# Shaping a minibinder for an OsmC family peroxiredoxin

The starting design is a helical minibinder of 81 residues, which lays its second and fourth helices against an OsmC family peroxiredoxin from Nocardioides.

Target: MSATATVTTRTTGQPGRYILSAEGRHLVVDASAMTGGVAEAFVAQELLVGALATCAQAVVFAKGEEFEIRPTFVTVEVESDRDPEASPPVYSSITMDFVLGGIAQEDAQRLVDEFTSLCPIYYTVSQAAPMTVTVRVEP

Starting design: NERLEDAVDAFLEAVENMDPDSREDRVAVLTAGQGLLAALAAAMQLGERDEAEEVVDEIVEKYRDEPELEDILLAMELTVQ

Predicted starting complex, target first:
């Protein structure tokens, strides 16, 4: 069983618009507005922070089932910032804000701690950029 | 395939209501198109290739001359190859 993921991007007839492909699935993706794209489909920075948000949901729910902690909803907002003067051009911060519904604060924190401990995407990104993670609950 | 039929209906409705000068409408068409791409990929995984190909052929025939749709149509064709 392989833990390998492979994606391909290809150009289209429209500058700044590409097709992202994996395992027979295809999505339209765009260059950012800063690089001349129209940014009507997801752009690279959004795909990066989207991968963090996606893994966060997956681990929180998987560990929620294991621990019998079942939030009524989970929202994860991820924001990445760049220093425009940085050389090399690294992200200056990445912030992940979790809101979990219908559970105790301590339980929400436990689930998010599982994410930051287990997610290879979080761990890899955290080696390159400062990460801030906050967790709060709502009824 | 009910999921595929629902995704087709959503895409066709978004296109029918699109003002090509409206960014919001163009984004709505892309959003519905991405949902249809997911439904097509799922149909292919389930071995429903003939149905997926028929859907794509029909949509491409209807919209082949619409430049705003060229890229999403290409992705649909790739999905059923």
């Amino acid at each position: 069983m392989s833990a390998t993921a492979t994606v391909t991007t290809r150009t289209t007839g429209q500058p700044g618009r590409y097709i992202l492909s994996a395992e027979g699935r295809h999505l339209v993706v765009d260059a950012s507005a800063m690089t001349g794209g129209v940014a009507e489909a997801f752009v690279a920075q959004e795909l990066l922070v989207g991968a963090l948000a996606t893994c966060a949901q997956a681990v929180v729910f998987a560990k929620g089932e294991e621990f019998e902690i079942r939030p009524t909803f989970v929202t994860v907002e991820v924001e990445s910032d760049r220093d425009p003067e940085a050389s090399p051009p690294v992200y200056s911060s990445i912030t992940m804000d979790f809101v979990l519904g219908g559970i105790a604060q301590e339980d929400a924190q436990r689930l998010v701690d599982e994410f930051t401990s287990l997610c290879p995407i979080y761990y890899t990104v955290s080696q390159a950029a400062p990460m801030t993670v906050t967790v709060r609950v709502e009824p | 395939n009910e999921r595929l039929e629902d995704a087709v209906d959503a895409f066709l409705e978004a296109v029918e209501n699109m003002d090509p000068d409206s960014r919001e409408d163009r984004v709505a068409v892309l959003t519905a198109g991405q949902g249809l791409l997911a439904a097509l990929a799922a149909a292919m995984q389930l071995g429903e290739r003939d149905e997926a190909e028929e859907v794509v052929d029909e949509i491409v025939e209807k919209y082949r001359d619409e430049p705003e749709l060229e890229d999403i149509l290409l992705a649909m064709e790739l999905t059923v190859q």

On helix 2, binder Arg23 and Arg26 form salt bridges with target Glu40, a loop residue that binder Val27 and Leu30 also lean against. Arg23 hydrogen-bonds to the target backbone at Val38 and Ala39, and binder Gln34 does so at Val28, in a strand. On helix 4, binder Asp71 rests against target Arg17, and binder Leu78 against target Arg10 and His26.

All structures, and all gains, losses or ties in binding, are computed rather than measured. Each candidate is built from, and compared with, the working design, the best one so far.

## Ala75→Val

If Ala75→Val were made, would binding suffer? Yes, predicted binding would suffer. Binder Ala75, on helix 4, only grazes target Ile19 and His26, and with valine no reliable pose emerges. The branched side chain may need more room than these strands allow.

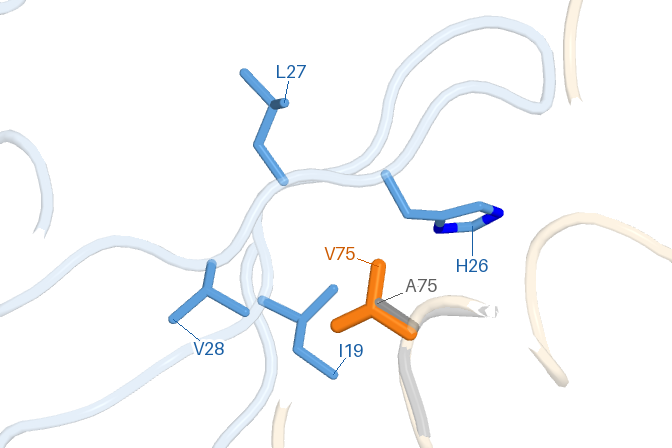
Ala75→Val laid onto the earlier pose, with the old side chain gray, the new one orange, and target Ile19, His26, Leu27 and Val28 blue. In every panel, a dashed line is a polar contact in that particular model; a bond that most other predictions lack is treated as absent in the text.

## Gln34→Tyr/Thr79→Arg

Does Gln34→Tyr/Thr79→Arg favour or disfavour binding? It is predicted to disfavour it. Before the change, binder Gln34 bonds to the target backbone and binder Thr79, on helix 4, brushes target Gly24 and His26. The candidate cannot be placed with confidence, and either larger side chain could be responsible.

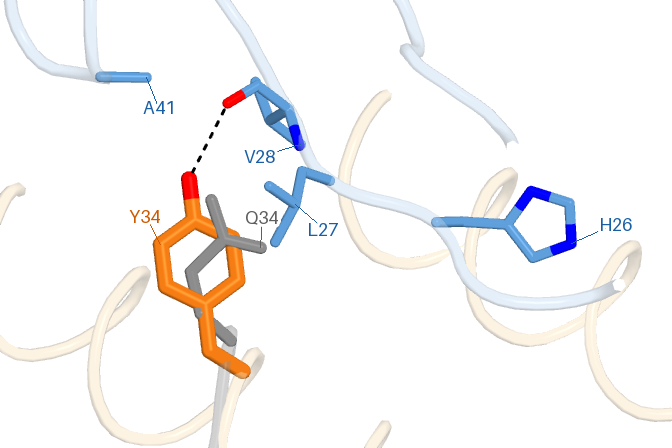
Gln34→Tyr beside target His26, Leu27, Val28 and Ala41.

## Asp71→Ala

Does Asp71→Ala compromise binding? No, it greatly strengthens predicted binding. Where aspartate rests against target Arg17, alanine nestles among target Thr12, Arg17 and Val28 and makes a backbone hydrogen bond to Gln14. Binder Glu68 and Glu70 gain hydrogen bonds to target Gln14 and Gly13 respectively, and binder Arg23 settles against target Glu40.

An acid beside an arginine looks attractive, but burying a charge is costly, and a small nonpolar residue probably lets the helix sit closer. This candidate becomes the working design.

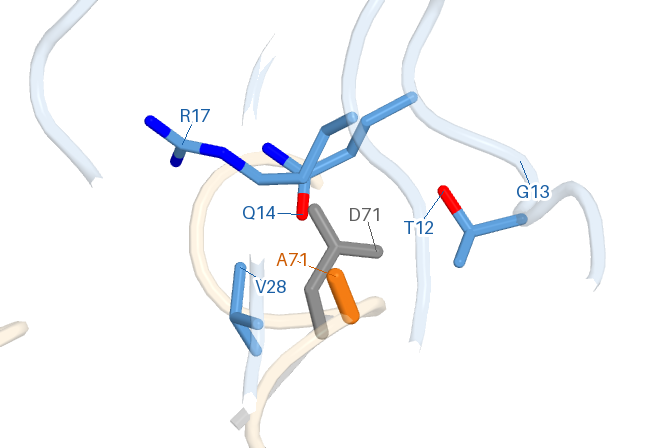
Asp71→Ala among target Thr12, Gly13, Gln14, Arg17 and Val28.

## Glu70→His/Thr79→Ile

Does Glu70→His/Thr79→Ile make the binder stickier? No, it is modelled as far less sticky. His70 stays against target Gln14 but lacks glutamate's bond to the Gly13 backbone. Ile79 presses on target His26, which threonine only skims, and binder Arg23 loses its packing against target Glu40. The two mutations' effects cannot be separated here.

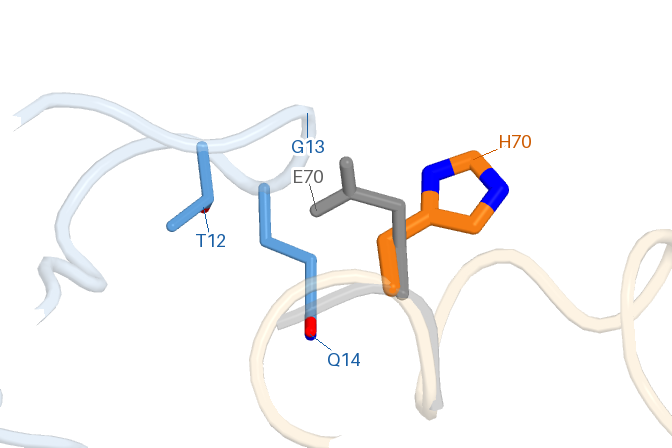
Glu70→His near target Thr12, Gly13 and Gln14.

## Glu68→Lys

Does Glu68→Lys weaken or strengthen the association? By prediction it does neither, and the working design stands. This helix 4 position keeps its backbone hydrogen bond to target Gln14, which may explain why reversing the side chain's charge matters so little.

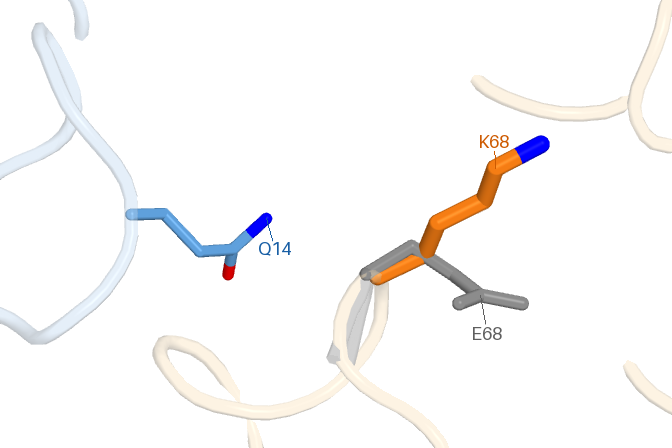
Glu68→Lys beside target Gln14.

## Arg3→Glu/Ala41→Ser

Is Arg3→Glu/Ala41→Ser favourable or unfavourable for binding? It is computed to be favourable, and both mutations are carried forward. Binder position 3, on helix 1, has no lasting target contact with either side chain. On helix 2, Ser41 comes just within reach of target Gly24 and Arg25, where alanine makes no steady contact. Such light contact does not explain the gain, and neither mutation can be credited alone.

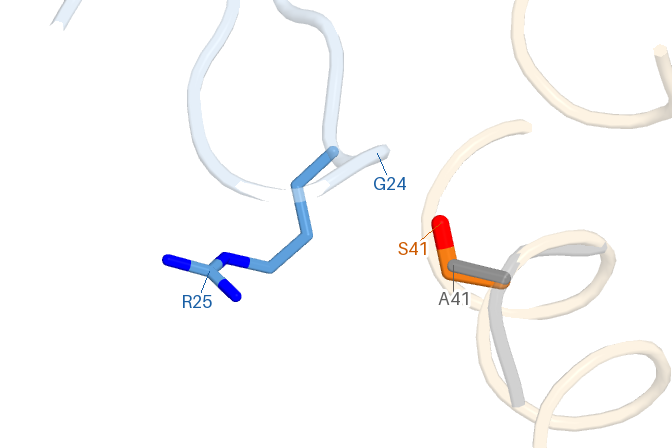
Binder Ala41→Ser near target Gly24 and Arg25.

## Gln34→Asn

Would binding suffer with Gln34→Asn? No, it is expected to improve. Asparagine keeps the hydrogen bond to the backbone of target Val28 and adds packing against Leu27, although binder Ile72 comes away from Val28. The shorter amide plausibly holds helix 2 more snugly against the strand. Asn34 joins the working design.

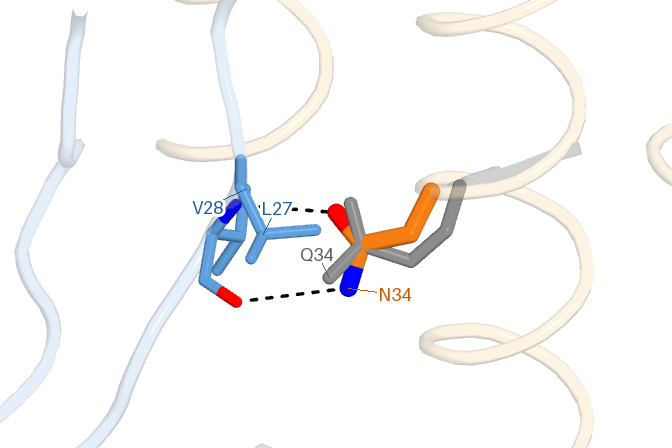
Gln34→Asn beside target Leu27 and Val28.

## Asn34→Met

Does Asn34→Met favour or disfavour binding? It strongly disfavours predicted binding. Methionine still lies against target Leu27 but cannot replace the amide's bond to the Val28 backbone, the likeliest cause of the drop. Binder Leu30 and Ile72 gain contact with target Ala41 and Val28 respectively, while binder Ala75 parts from target Ile19. Asparagine stays.

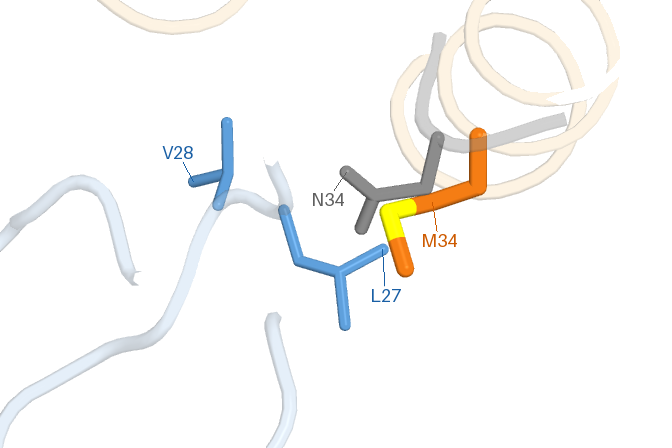
Asn34→Met beside target Leu27 and Val28.

## Arg23→Phe

Is binding compromised by Arg23→Phe? Yes, severely, according to the prediction. The ring rests against target Glu40, but the salt bridge disappears along with the hydrogen bonds to Val38 and Ala39. This target loop offers a negative charge and backbone oxygens, and phenylalanine presumably leaves them without a polar partner.

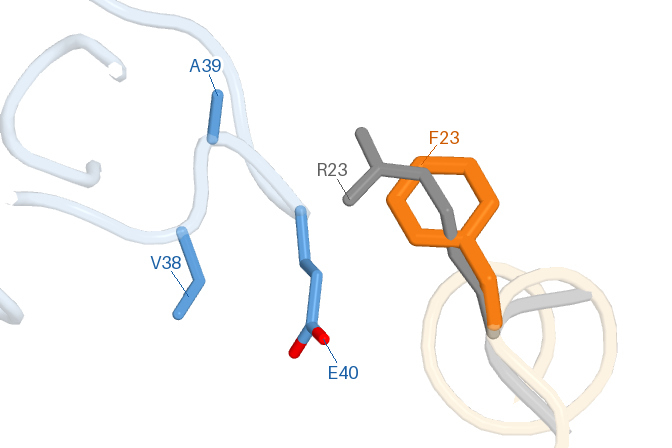
Arg23→Phe facing target Val38, Ala39 and Glu40.

## Glu68→Leu

Is the binder stickier with Glu68→Leu? No, it is predicted to be about equally sticky, so glutamate remains. The backbone hydrogen bond to target Gln14 survives again, suggesting that the side chain contributes little, whether acidic, basic or nonpolar.

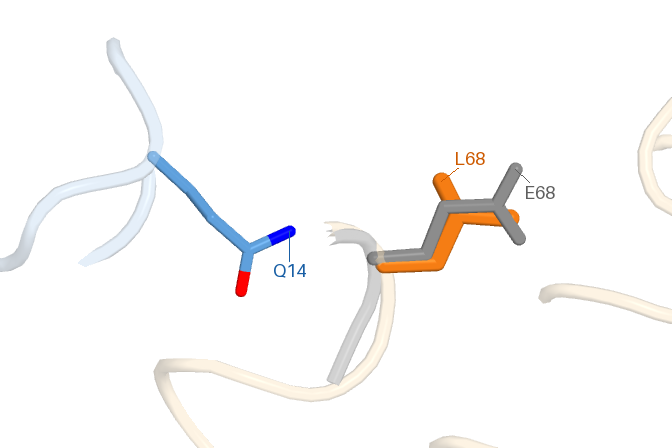
Glu68→Leu beside target Gln14.

## Ala75→Tyr

Does Ala75→Tyr weaken or strengthen the association? It weakens the modelled association sharply. In the working design, binder Ala75 now sits against target Ile19, whereas the tyrosine candidate finds no convincing pose. A space suited to a methyl group probably cannot house an aromatic ring.

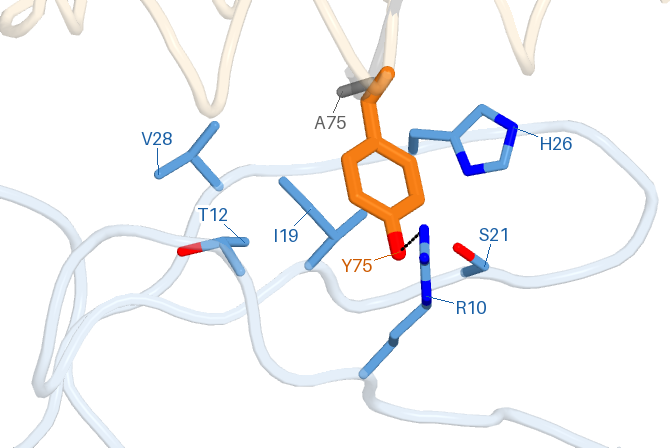
Ala75→Tyr among target Arg10, Thr12, Ile19, Ser21, His26 and Val28.

## Arg23→Ala

Is Arg23→Ala favourable or unfavourable? It is unfavourable for predicted binding. Alanine scarcely reaches target Glu40 and gives up both the salt bridge and the bonds to the loop's backbone. The penalty is milder than with phenylalanine, perhaps because a small residue leaves those polar groups open to water.

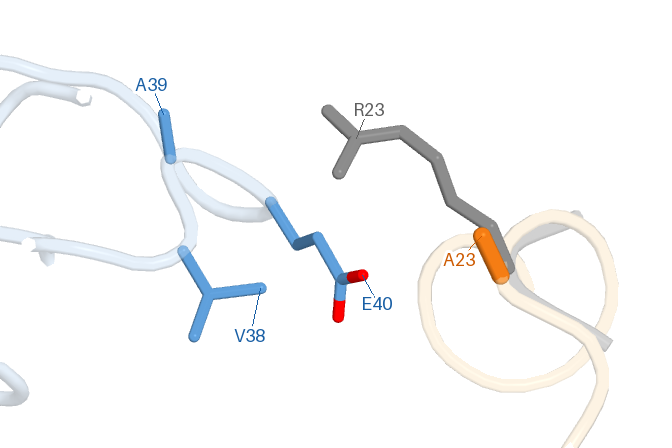
Arg23→Ala facing target Val38, Ala39 and Glu40.

## Arg26→Leu

If Arg26→Leu were made, would binding suffer? Yes, computed binding would fall. Leucine keeps contact with target Glu40 but has no charge to pair with it, and binder Arg23 loses its own salt bridge too. The arginines, about a helical turn apart, seem to hold this acid together.

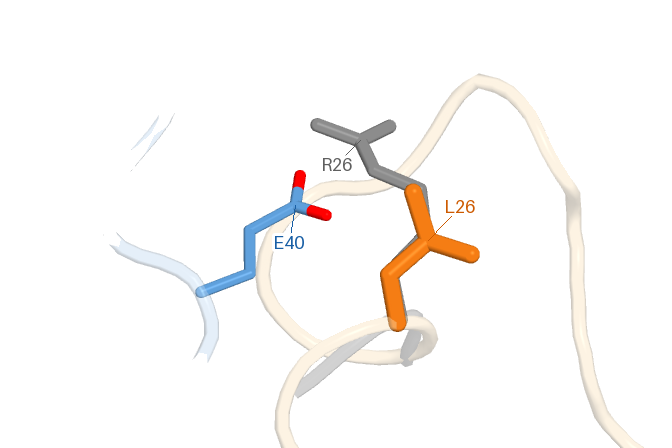
Arg26→Leu beside target Glu40.

## Arg23→Met/Thr79→His

Does Arg23→Met/Thr79→His favour or disfavour binding? It is expected to disfavour it. Met23 only brushes target Glu40, and binder Arg26 loses its packing there. Binder His79, Leu37 and Ser41 gain packing with target His26, Leu27 and Arg25 respectively. Losing arginine's polar bonds is a plausible cause, given the other mutations at position 23, though histidine may contribute.

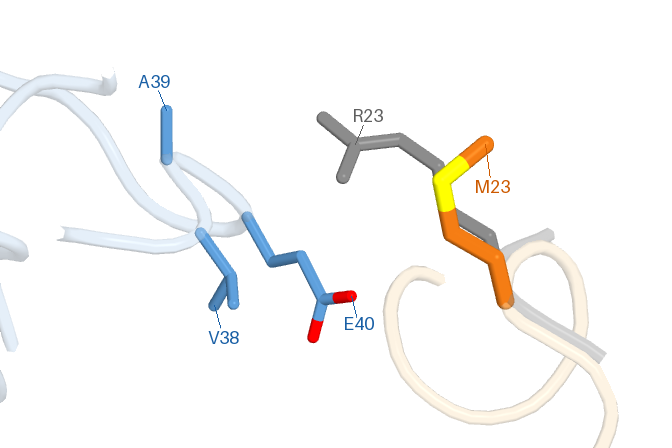
Arg23→Met facing target Val38, Ala39 and Glu40.

## Glu70→Asp

Does Glu70→Asp compromise binding? No, predicted binding is intact and about the same. The shorter acid keeps the bond to the backbone of target Gly13 and lies against Gly13 and Gln14, while binder Leu74 meets target Thr12. The added contact brings no clear benefit, so the working design keeps glutamate.

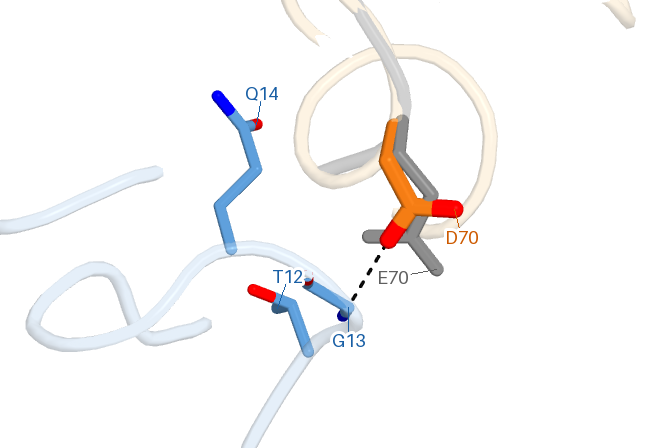
Glu70→Asp near target Thr12, Gly13 and Gln14.

## Ala75→Gln

Does Ala75→Gln make the binder stickier? No, it is predicted to be much less sticky. Alanine's fit against target Ile19 gives way to a complex with no dependable pose. Branched, aromatic and flexible polar replacements have all fared worse, which points to size as the shared problem.

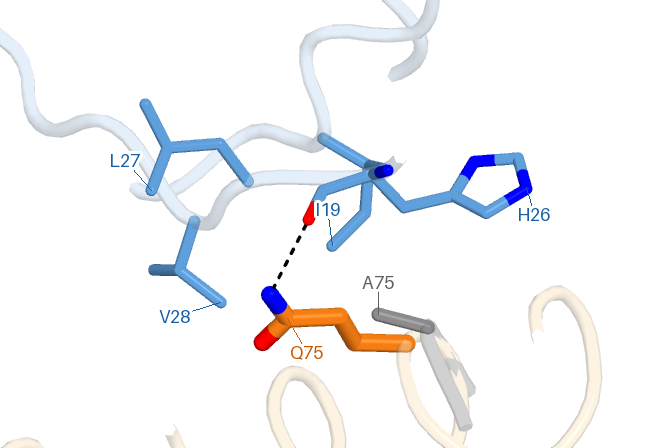
Ala75→Gln among target Ile19, His26, Leu27 and Val28.

## Leu37→Phe/Ser41→Leu

Does Leu37→Phe/Ser41→Leu weaken or strengthen the association? It greatly weakens the computed association. Binder Leu37 and Ser41, on helix 2, only skim the target from Gly24 to Val28. Phe37 now presses on target Val28 and Leu41 on target Arg25. Binder Leu30 reaches target Ala41, but binder Ala75 leaves target Ile19. The added bulk may prop helix 4 away, though neither mutation is tested alone.

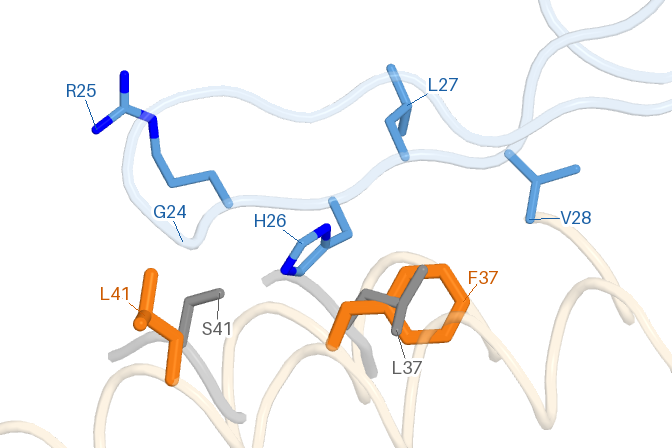
Leu37→Phe/Ser41→Leu along target Gly24, Arg25, His26, Leu27 and Val28.

## Leu30→Val

Is Leu30→Val favourable or unfavourable for binding? The prediction is favourable, and valine enters the working design. Leucine lies against target Arg17 and Glu40, while valine keeps Arg17 and exchanges Glu40 for target Val28 and Ala41. The compact side chain seems to find better-matched, nonpolar company.

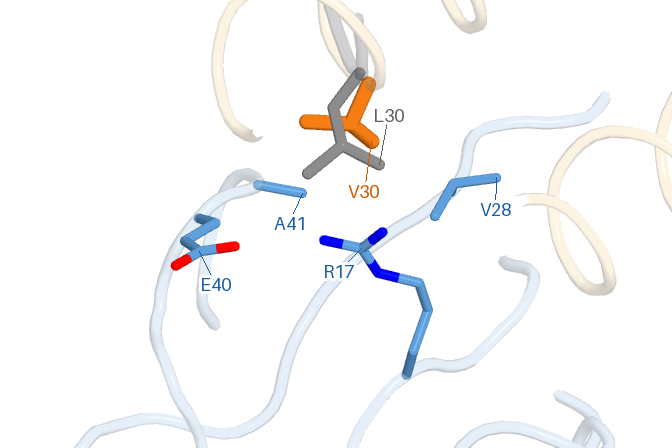
Leu30→Val among target Arg17, Val28, Glu40 and Ala41.

## Glu70→Val

Would binding suffer with Glu70→Val? No, it is predicted to hold steady, and the working design is unchanged. Valine gives up the hydrogen bond to target Gly13 and rests against Gln14 instead. That bond therefore looks dispensable, and its loss alone is unlikely to explain the earlier result for Glu70→His/Thr79→Ile.

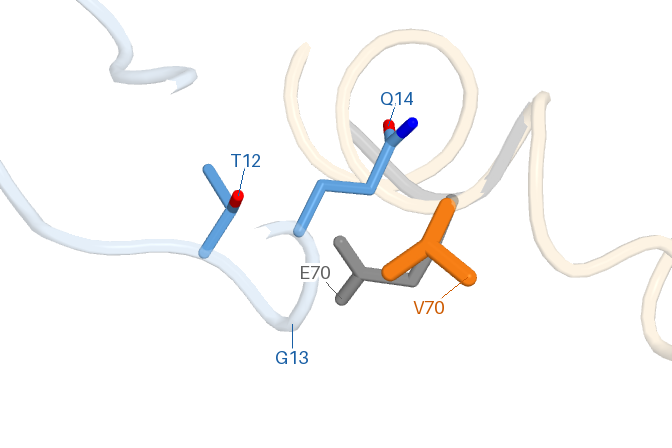
Glu70→Val near target Thr12, Gly13 and Gln14.

## The final design and what the target wants

The best design overall carries Arg3→Glu/Leu30→Val/Gln34→Asn/Ala41→Ser/Asp71→Ala. It is predicted to bind far better than the start, and its interface is modelled with confidence.

Final design: NEELEDAVDAFLEAVENMDPDSREDRVAVVTAGNGLLAALSAAMQLGERDEAEEVVDEIVEKYRDEPELEAILLAMELTVQ

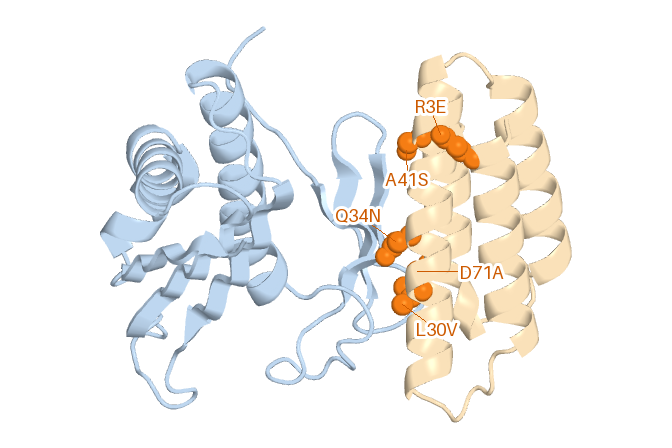
The whole final complex, with the target pale blue, the binder pale orange and the side chains that differ from the start as orange spheres.

On helix 2, the predictions favour arginines at binder positions 23 and 26 to pair with target Glu40, with Val27 alongside and Arg23 also bonding to the loop's backbone. They favour a compact nonpolar residue at 30, and a short amide at 34 that bonds to the backbone of target Val28.

On helix 4, they favour alanine at 71, against target Thr12, Arg17 and Val28, and at 75, against target Ile19. Binder Leu74 and Leu78 also cover Ile19, though neither is varied here. Positions 68 and 70 meet the target's Gly13–Gln14 loop and tolerate every mutation tried there on its own.

The predictions argue against enlarging binder position 75, replacing the polar groups at 23, 26 or 34 with nonpolar ones, or adding bulk at 37 and 41 together. Position 79 remains unresolved, because its mutations appear only in pairs, all of which fare worse. Overall, this target appears to want well-placed polar anchors, with small side chains where the helices come closest.